# A helical minibinder against the rat IgM Fc receptor

A loop isoleucine, next to a phenylalanine and near several lysines, marked the site studied here on the Ig-like domain of the rat immunoglobulin mu Fc receptor. All structures were modelled, and the effects on binding estimated from them have not been tested experimentally.

Target sequence: RLEVELGGSVFIECPLPQTHVRMYLCRQMTNPAICATVVSNIFVKKEYKRRVTLKPSLNKKLFLVEMTQLTKDDEGIYACGVGTNTDLGKTQKVTLNV

Starting 90-residue binder: SSEEEEEAEKALAIVKQLIRIFKKEYREEGEDKLDPEAVDRFANVMKQLFGEDIVAPLHKKMKKALKKGETLDLILEDFENELEKLLAQQ

Predicted structure:
Amino acid sequence: RLEVELGGSVFIECPLPQTHVRMYLCRQMTNPAICATVVSNIFVKKEYKRRVTLKPSLNKKLFLVEMTQLTKDDEGIYACGVGTNTDLGKTQKVTLNV
Amino acid sequence: SSEEEEEAEKALAIVKQLIRIFKKEYREEGEDKLDPEAVDRFANVMKQLFGEDIVAPLHKKMKKALKKGETLDLILEDFENELEKLLAQQ
């Protein structure tokens, strides 16, 4: 769904229908039942530090996740939304190709 | 009113659950450092849920604890406990 050049950047628009304690982006692992957190409103996984940011836009009812300095290792399926990583009814899935 | 208190209790239960997720994430990474902007964003969300009067003193306490170098686990645990106390006074 999202195509980006090596070393480029992407913005992922994630639903924020109402104020929530936890906003996140996670990455689907080899086991598709596992989505490992990349970033949340107070957490950034070490390997993504300094190149992934999460910014709410409350007036637009969404939050943005920016990923920069993209490499082939970043290719995969991501999910984002509010609540827990396994709350499938409230998540948006994004496929990233680099 | 009793309806407002019930809503606050439901919101507190959700907050407690998600704080456990935040703590688990930091433990798995071995990171215990928050940046000040993340604290401000968290507090702003809490103010929208519980009101500025309740959350503002807790927000100050979180920032002070961060400057003192307290761990994320302790900062979030203290926030949760203090919030629960303040809501019980309603």

Initially, binder helices 1 and 2 and their connecting loop surrounded target Ile42. Each mutant was made from, and compared with, the best binder so far, termed the reference. Mutations were carried forward only where stated.

## Around target Ile42

Leu34Phe replaced a loop leucine that rested against target Ile42. With it in place, predicted binding was weaker. No reliable pose emerged, so crowding by the larger ring remained a conjecture.

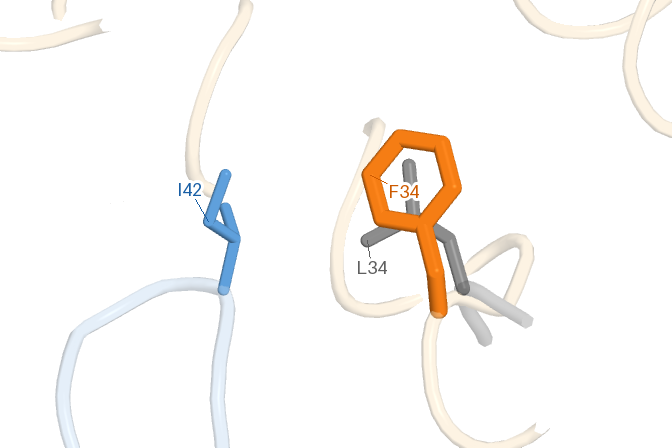
Leu34Phe laid onto the reference pose near target Ile42, with the old side chain gray, the new one orange and the target blue. Dashes in these pictures mark polar contacts in a single prediction; the text follows the consensus of the predictions, so the two can differ.

Val15Thr, Tyr26Trp and Val45Met were combined. Val15 had grazed target Val21, Val45 had packed against it, and Tyr26 had contacted target Phe43 while hydrogen bonding to the target Ile42 backbone. The computed effect was neutral. Trp26 kept the ring contact without the hydrogen bond, Thr15 made no stable contact, and Met45 also reached target Ile42, so gains and losses may have cancelled.

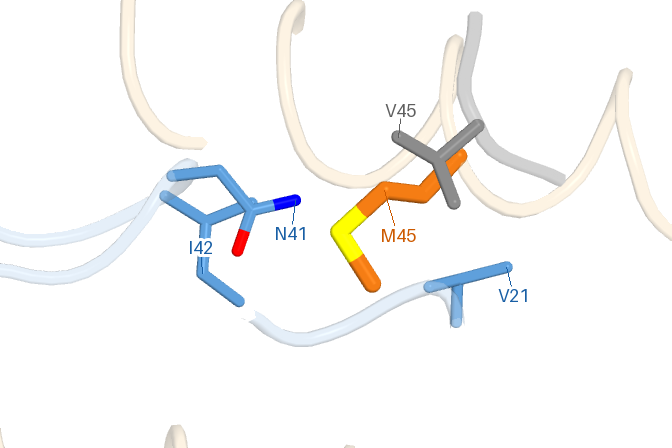
Val45Met near target Val21, Asn41 and Ile42, with the old binder laid onto the new pose.

Phe22Leu altered a helix 1 residue lying against target Arg22 and Ile42. Predicted binding improved greatly, and this mutant became the reference. Leu22 contacted target Ile42 and Phe43, binder Arg41 and Val45 gained contact with target Ile42, and binder Asp35 formed a salt bridge with target Lys49. The smaller hydrophobic side chain probably let both helices settle around the target loop.

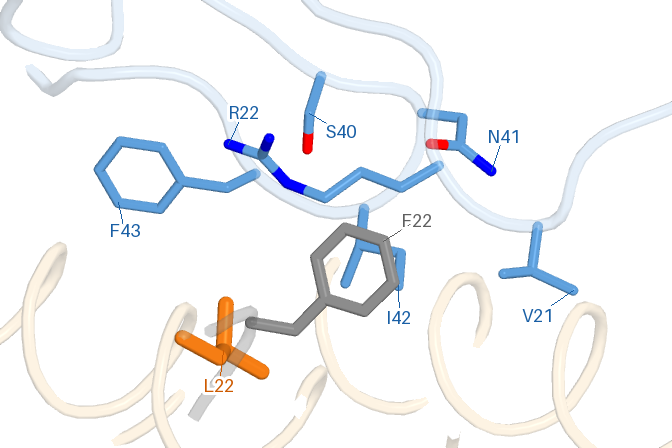
Phe22Leu among target Val21, Arg22, Ile42 and Phe43.

Glu29Lys was paired with Phe42Trp. Glu29 had touched target Phe43, Lys45 and Lys46 and hydrogen bonded to the backbone of the last, while Phe42 had met target Ile42. With these modifications, expected affinity fell sharply. The binder could not be placed reliably; repulsion from the target lysines and the bulk of tryptophan were both plausible causes.

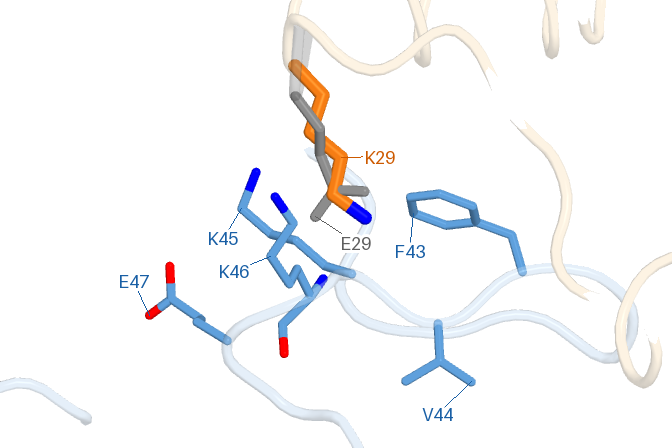
Glu29Lys laid onto the reference pose beside target Phe43, Lys45 and Lys46.

Arg41Tyr exchanged a helix 2 arginine that leaned on target Ile42. With tyrosine there, modelled binding was much weaker. Tyr41 only brushed target Asn41 and Ile42, and binder Leu22 and Val45 lost contact with target Phe43 and Ile42, respectively. A rigid ring apparently followed the loop less well than the flexible arginine.

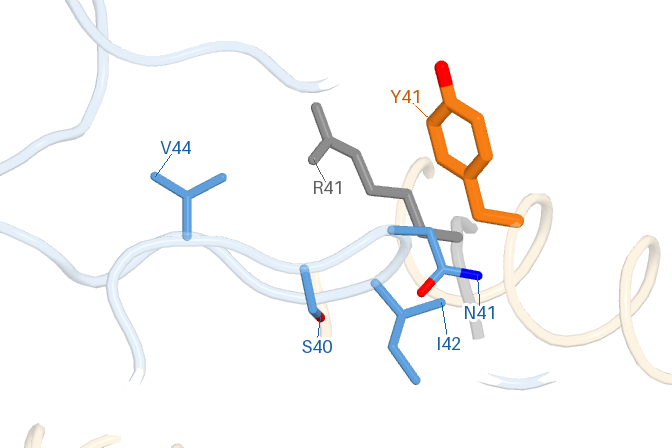
Arg41Tyr beside target Asn41, Ile42 and Val44.

## Helix 1 and the surface near target Phe43

Leu18Ile and Glu29Leu changed, respectively, a contact with target Val21 and Arg22 and the glutamate bonded to the target Lys46 backbone. The predicted effect was strongly unfavorable. Ile18 only skimmed target Val21 and Ile42, and Leu29 retained target Phe43 and Lys45 but lost the hydrogen bond. Either β-branching in the helix or a sizeable nonpolar group beside the lysines could have been responsible.

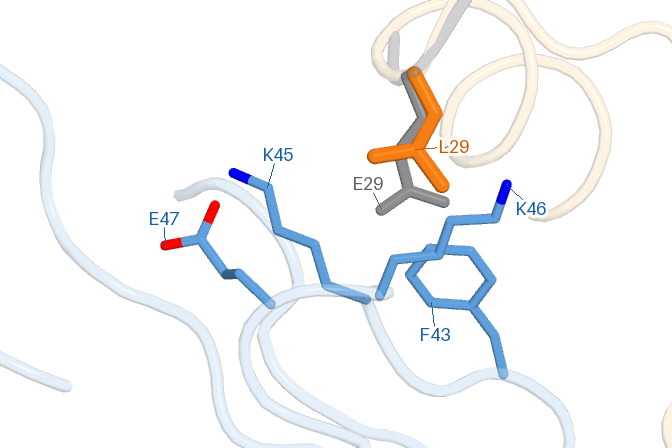
Glu29Leu near target Phe43, Lys45 and Lys46.

Gln17Ser, Tyr26Phe and Arg41Leu were introduced together. Gln17 had grazed target Thr84, Tyr26 had rested on target Phe43, and Arg41 on target Ile42. Computed binding deteriorated markedly. No dependable pose was obtained, although the Arg41Tyr result made loss of the arginine a reasonable suspect.

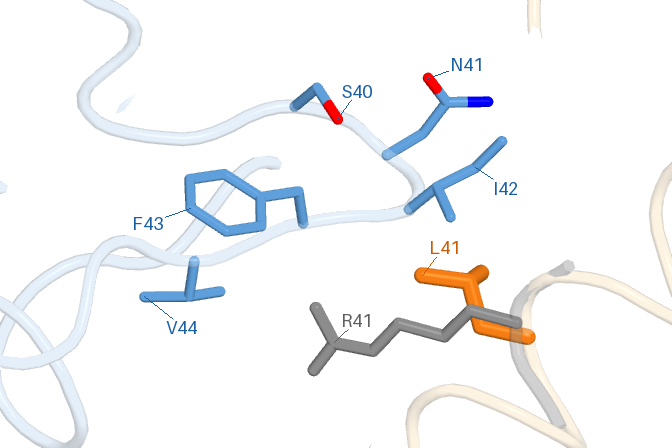
Arg41Leu laid onto the reference pose near target Asn41 and Ile42.

Gln17His, Glu29Ala and Glu31Asp altered the light contact with target Thr84 and both glutamates engaging target Lys46, one through its backbone and the other by a salt bridge. Predicted affinity held steady. His17 remained marginal, Ala29 touched target Lys45, and Asp31 touched target Lys46 without the bridge. Both polar links thus seemed dispensable here, as did the packing of binder Arg41 on target Ile42, which also lapsed.

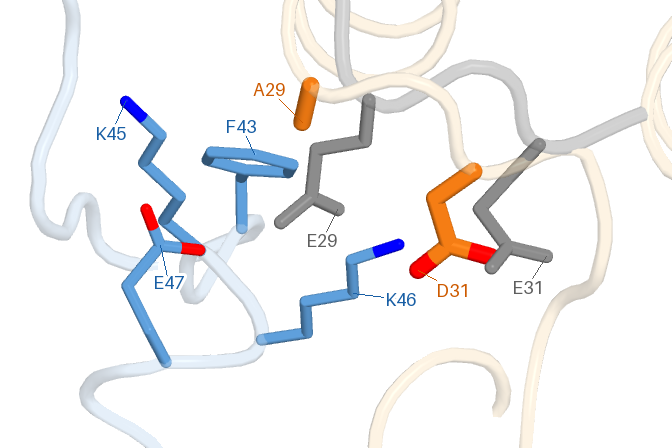
Glu29Ala and Glu31Asp beside target Phe43, Lys45 and Lys46.

Glu25His replaced a residue that formed a salt bridge with target Arg22 and a hydrogen bond with target Thr37. With histidine in place, predicted binding was about the same. Both bonds disappeared, but packing against target Thr37 and Phe43 persisted. The bonds may have done little more than repay the cost of desolvating the carboxylate.

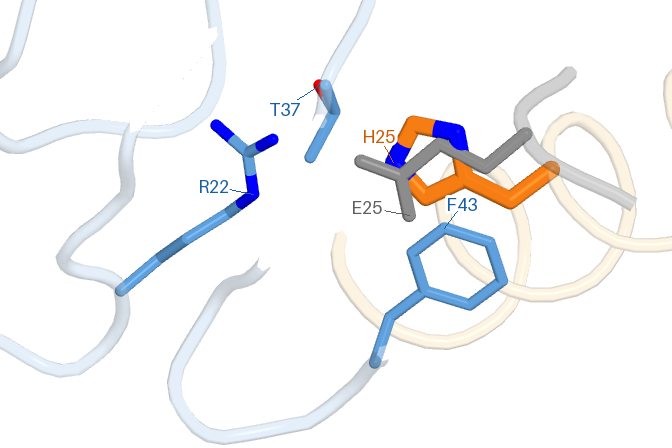
Glu25His with target Arg22, Thr37 and Phe43.

Tyr26Phe and Glu31Arg changed the ring on target Phe43 and the loop residue paired with target Lys46. The computed effect was favorable, and both entered the reference. Phe26 kept the ring contact, Arg31 lightly touched target Phe43, Val44 and Lys46, and binder Asp35 lost its bridge to target Lys49. These contacts did not explain the gain.

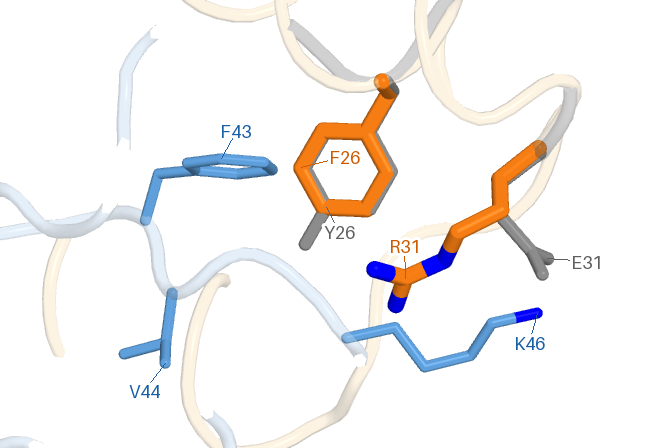
Glu31Arg and Tyr26Phe near target Phe43, Val44 and Lys46.

Glu29Met and Leu49Met replaced the glutamate against target Lys45 and Lys46 and a helix 2 leucine on target Val21. Modelled binding deteriorated greatly. The pose shifted: Met29 lay on target Phe43, Met49 had no stable partner, and binder Leu22 moved from target Ile42 to target Arg22. Either mutation might have unseated the binder.

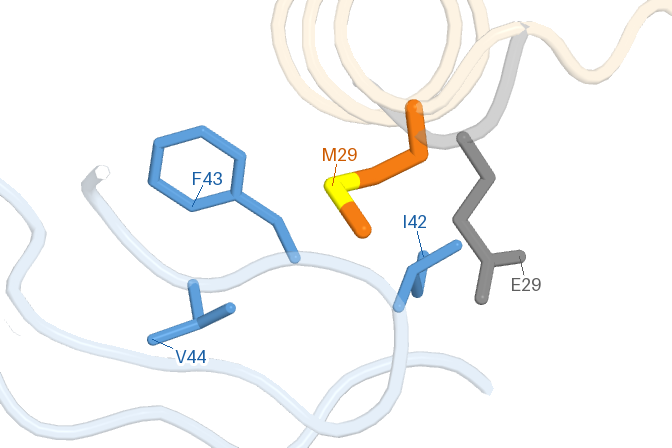
Glu29Met near target Ile42, Phe43 and Val44, with the old binder laid onto the new pose.

## Helix 2 and the flanking contacts

Ala38Leu and Arg41Lys were combined. Ala38 had grazed target Ile42, and Arg41 had covered target Asn41 and Ile42. Through these changes, expected affinity fell. Both new side chains met target Ile42, but Lys41 did not pack on target Asn41. Lysine may have been an incomplete substitute for the broader arginine, or leucine too bulky.

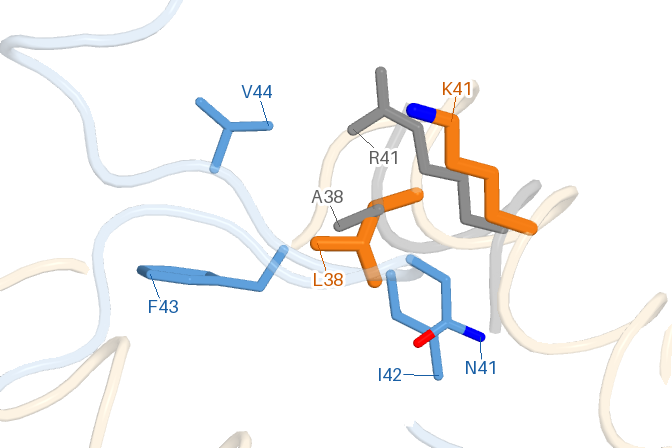
Arg41Lys and Ala38Leu beside target Asn41 and Ile42.

Phe26Glu and Arg41Met removed the ring on target Phe43 and the arginine across target Asn41 and Ile42. With both in place, predicted binding was much weaker. Glu26 still touched target Phe43 and Met41 spanned target Ile42 to Val44, but binder Phe42 and Val45 left target Ile42 and Val21, respectively. New salt bridges to target Lys45 and Lys49 apparently could not offset poorer hydrophobic packing.

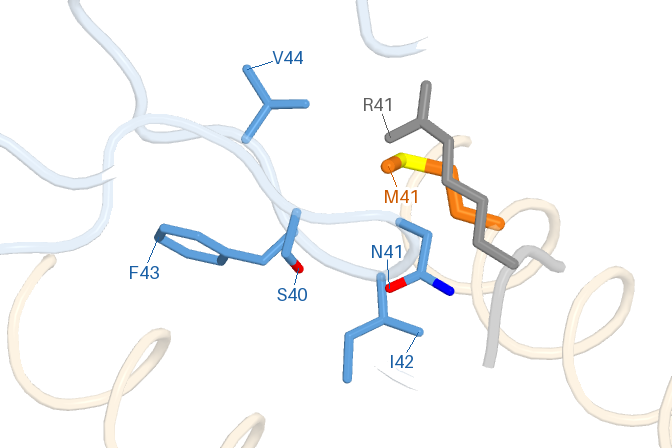
Arg41Met near target Asn41, Ile42, Phe43 and Val44.

Gln17Ser shortened a residue by then packed against target Thr84, and Ala38Trp enlarged the alanine near target Ile42. The modelled effect was unfavorable. Each new side chain made only glancing contact, suggesting that packing was surrendered at position 17 with no return from the tryptophan.

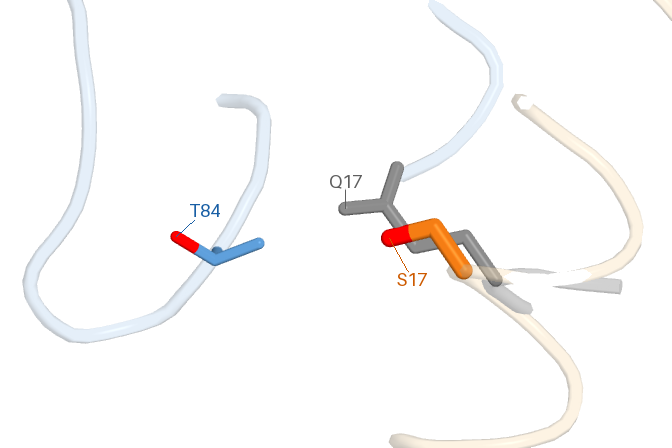
Gln17Ser beside target Thr84.

Glu29Asp, Val45Ala and Leu72Val shortened three side chains. Glu29 had engaged target Lys45 and Lys46, Val45 had touched target Val21 and Ile42, and Leu72 in helix 4 had no stable target contact. Predicted binding improved, and all three were retained. Asp29 kept the backbone hydrogen bond and added target Phe43, Ala45 kept target Val21, and Val72 stayed uninvolved. Binder Leu18 and Ile21 reached target Ile42 and Thr84, respectively, and binder Arg31 bonded to the target Val44 backbone. Shorter side chains perhaps allowed closer seating, although no single mutation could be credited.

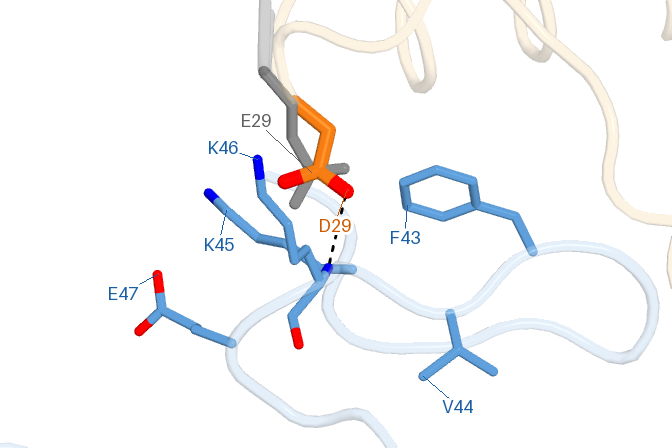
Glu29Asp with target Phe43, Val44, Lys45 and Lys46.

Leu22Phe and Ala38Ser changed a firm and a marginal contact with target Ile42, respectively. Computed affinity fell. Phe22 touched target Ile42 and Phe43 and Ser38 stayed marginal, while binder Phe42 and Ala45 lost their packing on the target. This was consistent with a ring at position 22 holding helix 2 away, though serine may have contributed.

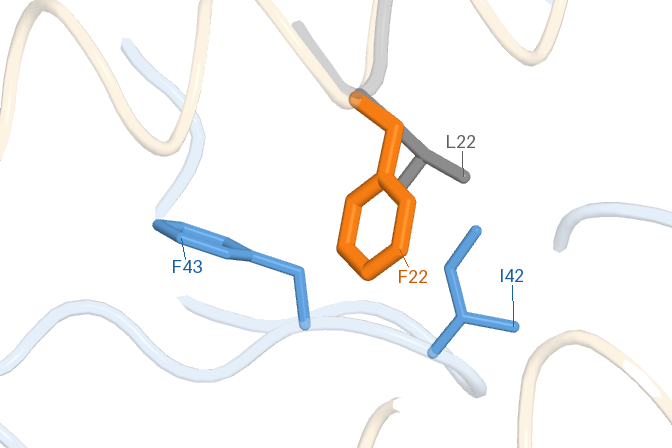
Leu22Phe against target Ile42 and Phe43.

## The connecting loop and adjoining turns of helix 2

Glu4Ala, at a position without stable target contact, accompanied Asp35Glu, where the aspartate had just reached target Lys49. With both in place, predicted binding was essentially unchanged. Glu35 formed a salt bridge with that lysine, probably too exposed to water to add much.

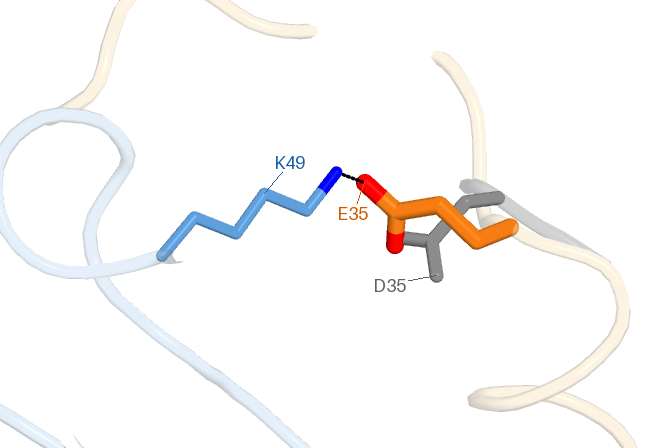
Asp35Glu beside target Lys49.

Ala38Trp and Phe42Ser altered two neighbors of target Ile42, which the alanine had grazed and the phenylalanine had packed against. The computed effect was strongly unfavorable. Trp38 packed on that isoleucine, but Ser42 scarcely reached it, and binder Leu18 and Arg41 lost their hold on it. A ring at position 38 seemingly could not replace one at 42.

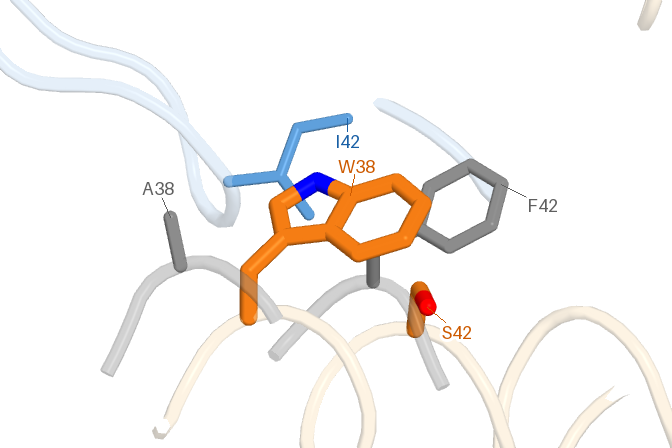
Ala38Trp and Phe42Ser around target Ile42.

Glu4Ala and Asp35Glu were combined with Pro36Ala at the start of helix 2; of the old residues, only Asp35 had brushed the target, at Lys49. Predicted binding remained comparable. Glu35 again formed the salt bridge and neither alanine made stable contact, suggesting that the proline mattered little to the interface.

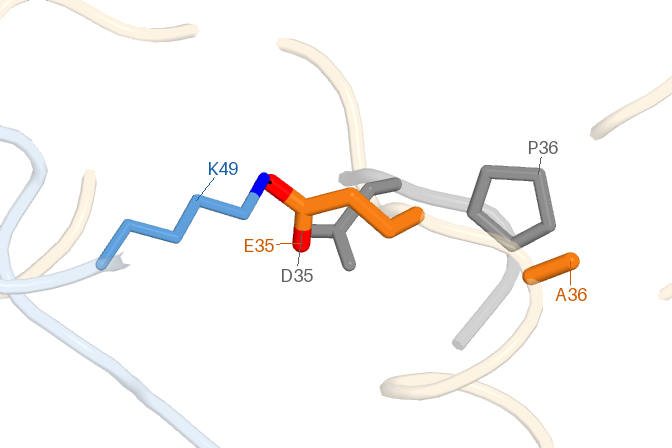
Asp35Glu and Pro36Ala near target Lys49.

## The interface as a whole

The best design carried Phe22Leu, Tyr26Phe, Glu29Asp, Glu31Arg, Val45Ala and Leu72Val. Its interface was modelled with confidence, and it was predicted to bind far better than the starting binder.

Final sequence: SSEEEEEAEKALAIVKQLIRILKKEFREDGRDKLDPEAVDRFANAMKQLFGEDIVAPLHKKMKKALKKGETVDLILEDFENELEKLLAQQ

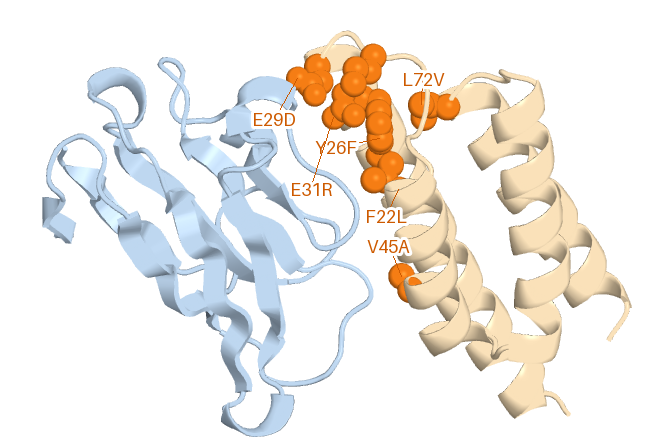
The final complex, with the target pale blue, the binder pale orange and side chains that differ from the start as orange spheres.

The predictions favored a close, largely hydrophobic enclosure of target Ile42 by binder Leu18, Leu22, Arg41 and Phe42. Single mutations supported leucine over phenylalanine at binder positions 22 and 34, and arginine over tyrosine at 41; every other mutant replacing Arg41 also fared worse. Around this core, the favored binder placed Phe26 on target Phe43, Gln17 and Ile21 on target Thr84, Ala45 and Leu49 on target Val21, and Arg31 at the target Val44 backbone. Binder position 29 appeared to suit an acidic or small residue beside the target lysines.

The predictions disfavored lysine, leucine or methionine at binder position 29, a charge at 26, and replacement of Ala38 or Phe42, although all of this evidence came from combined mutations. Salt bridges were gained or lost with little computed consequence, so the models favored fitting the shape of the target loop over adding charge pairs.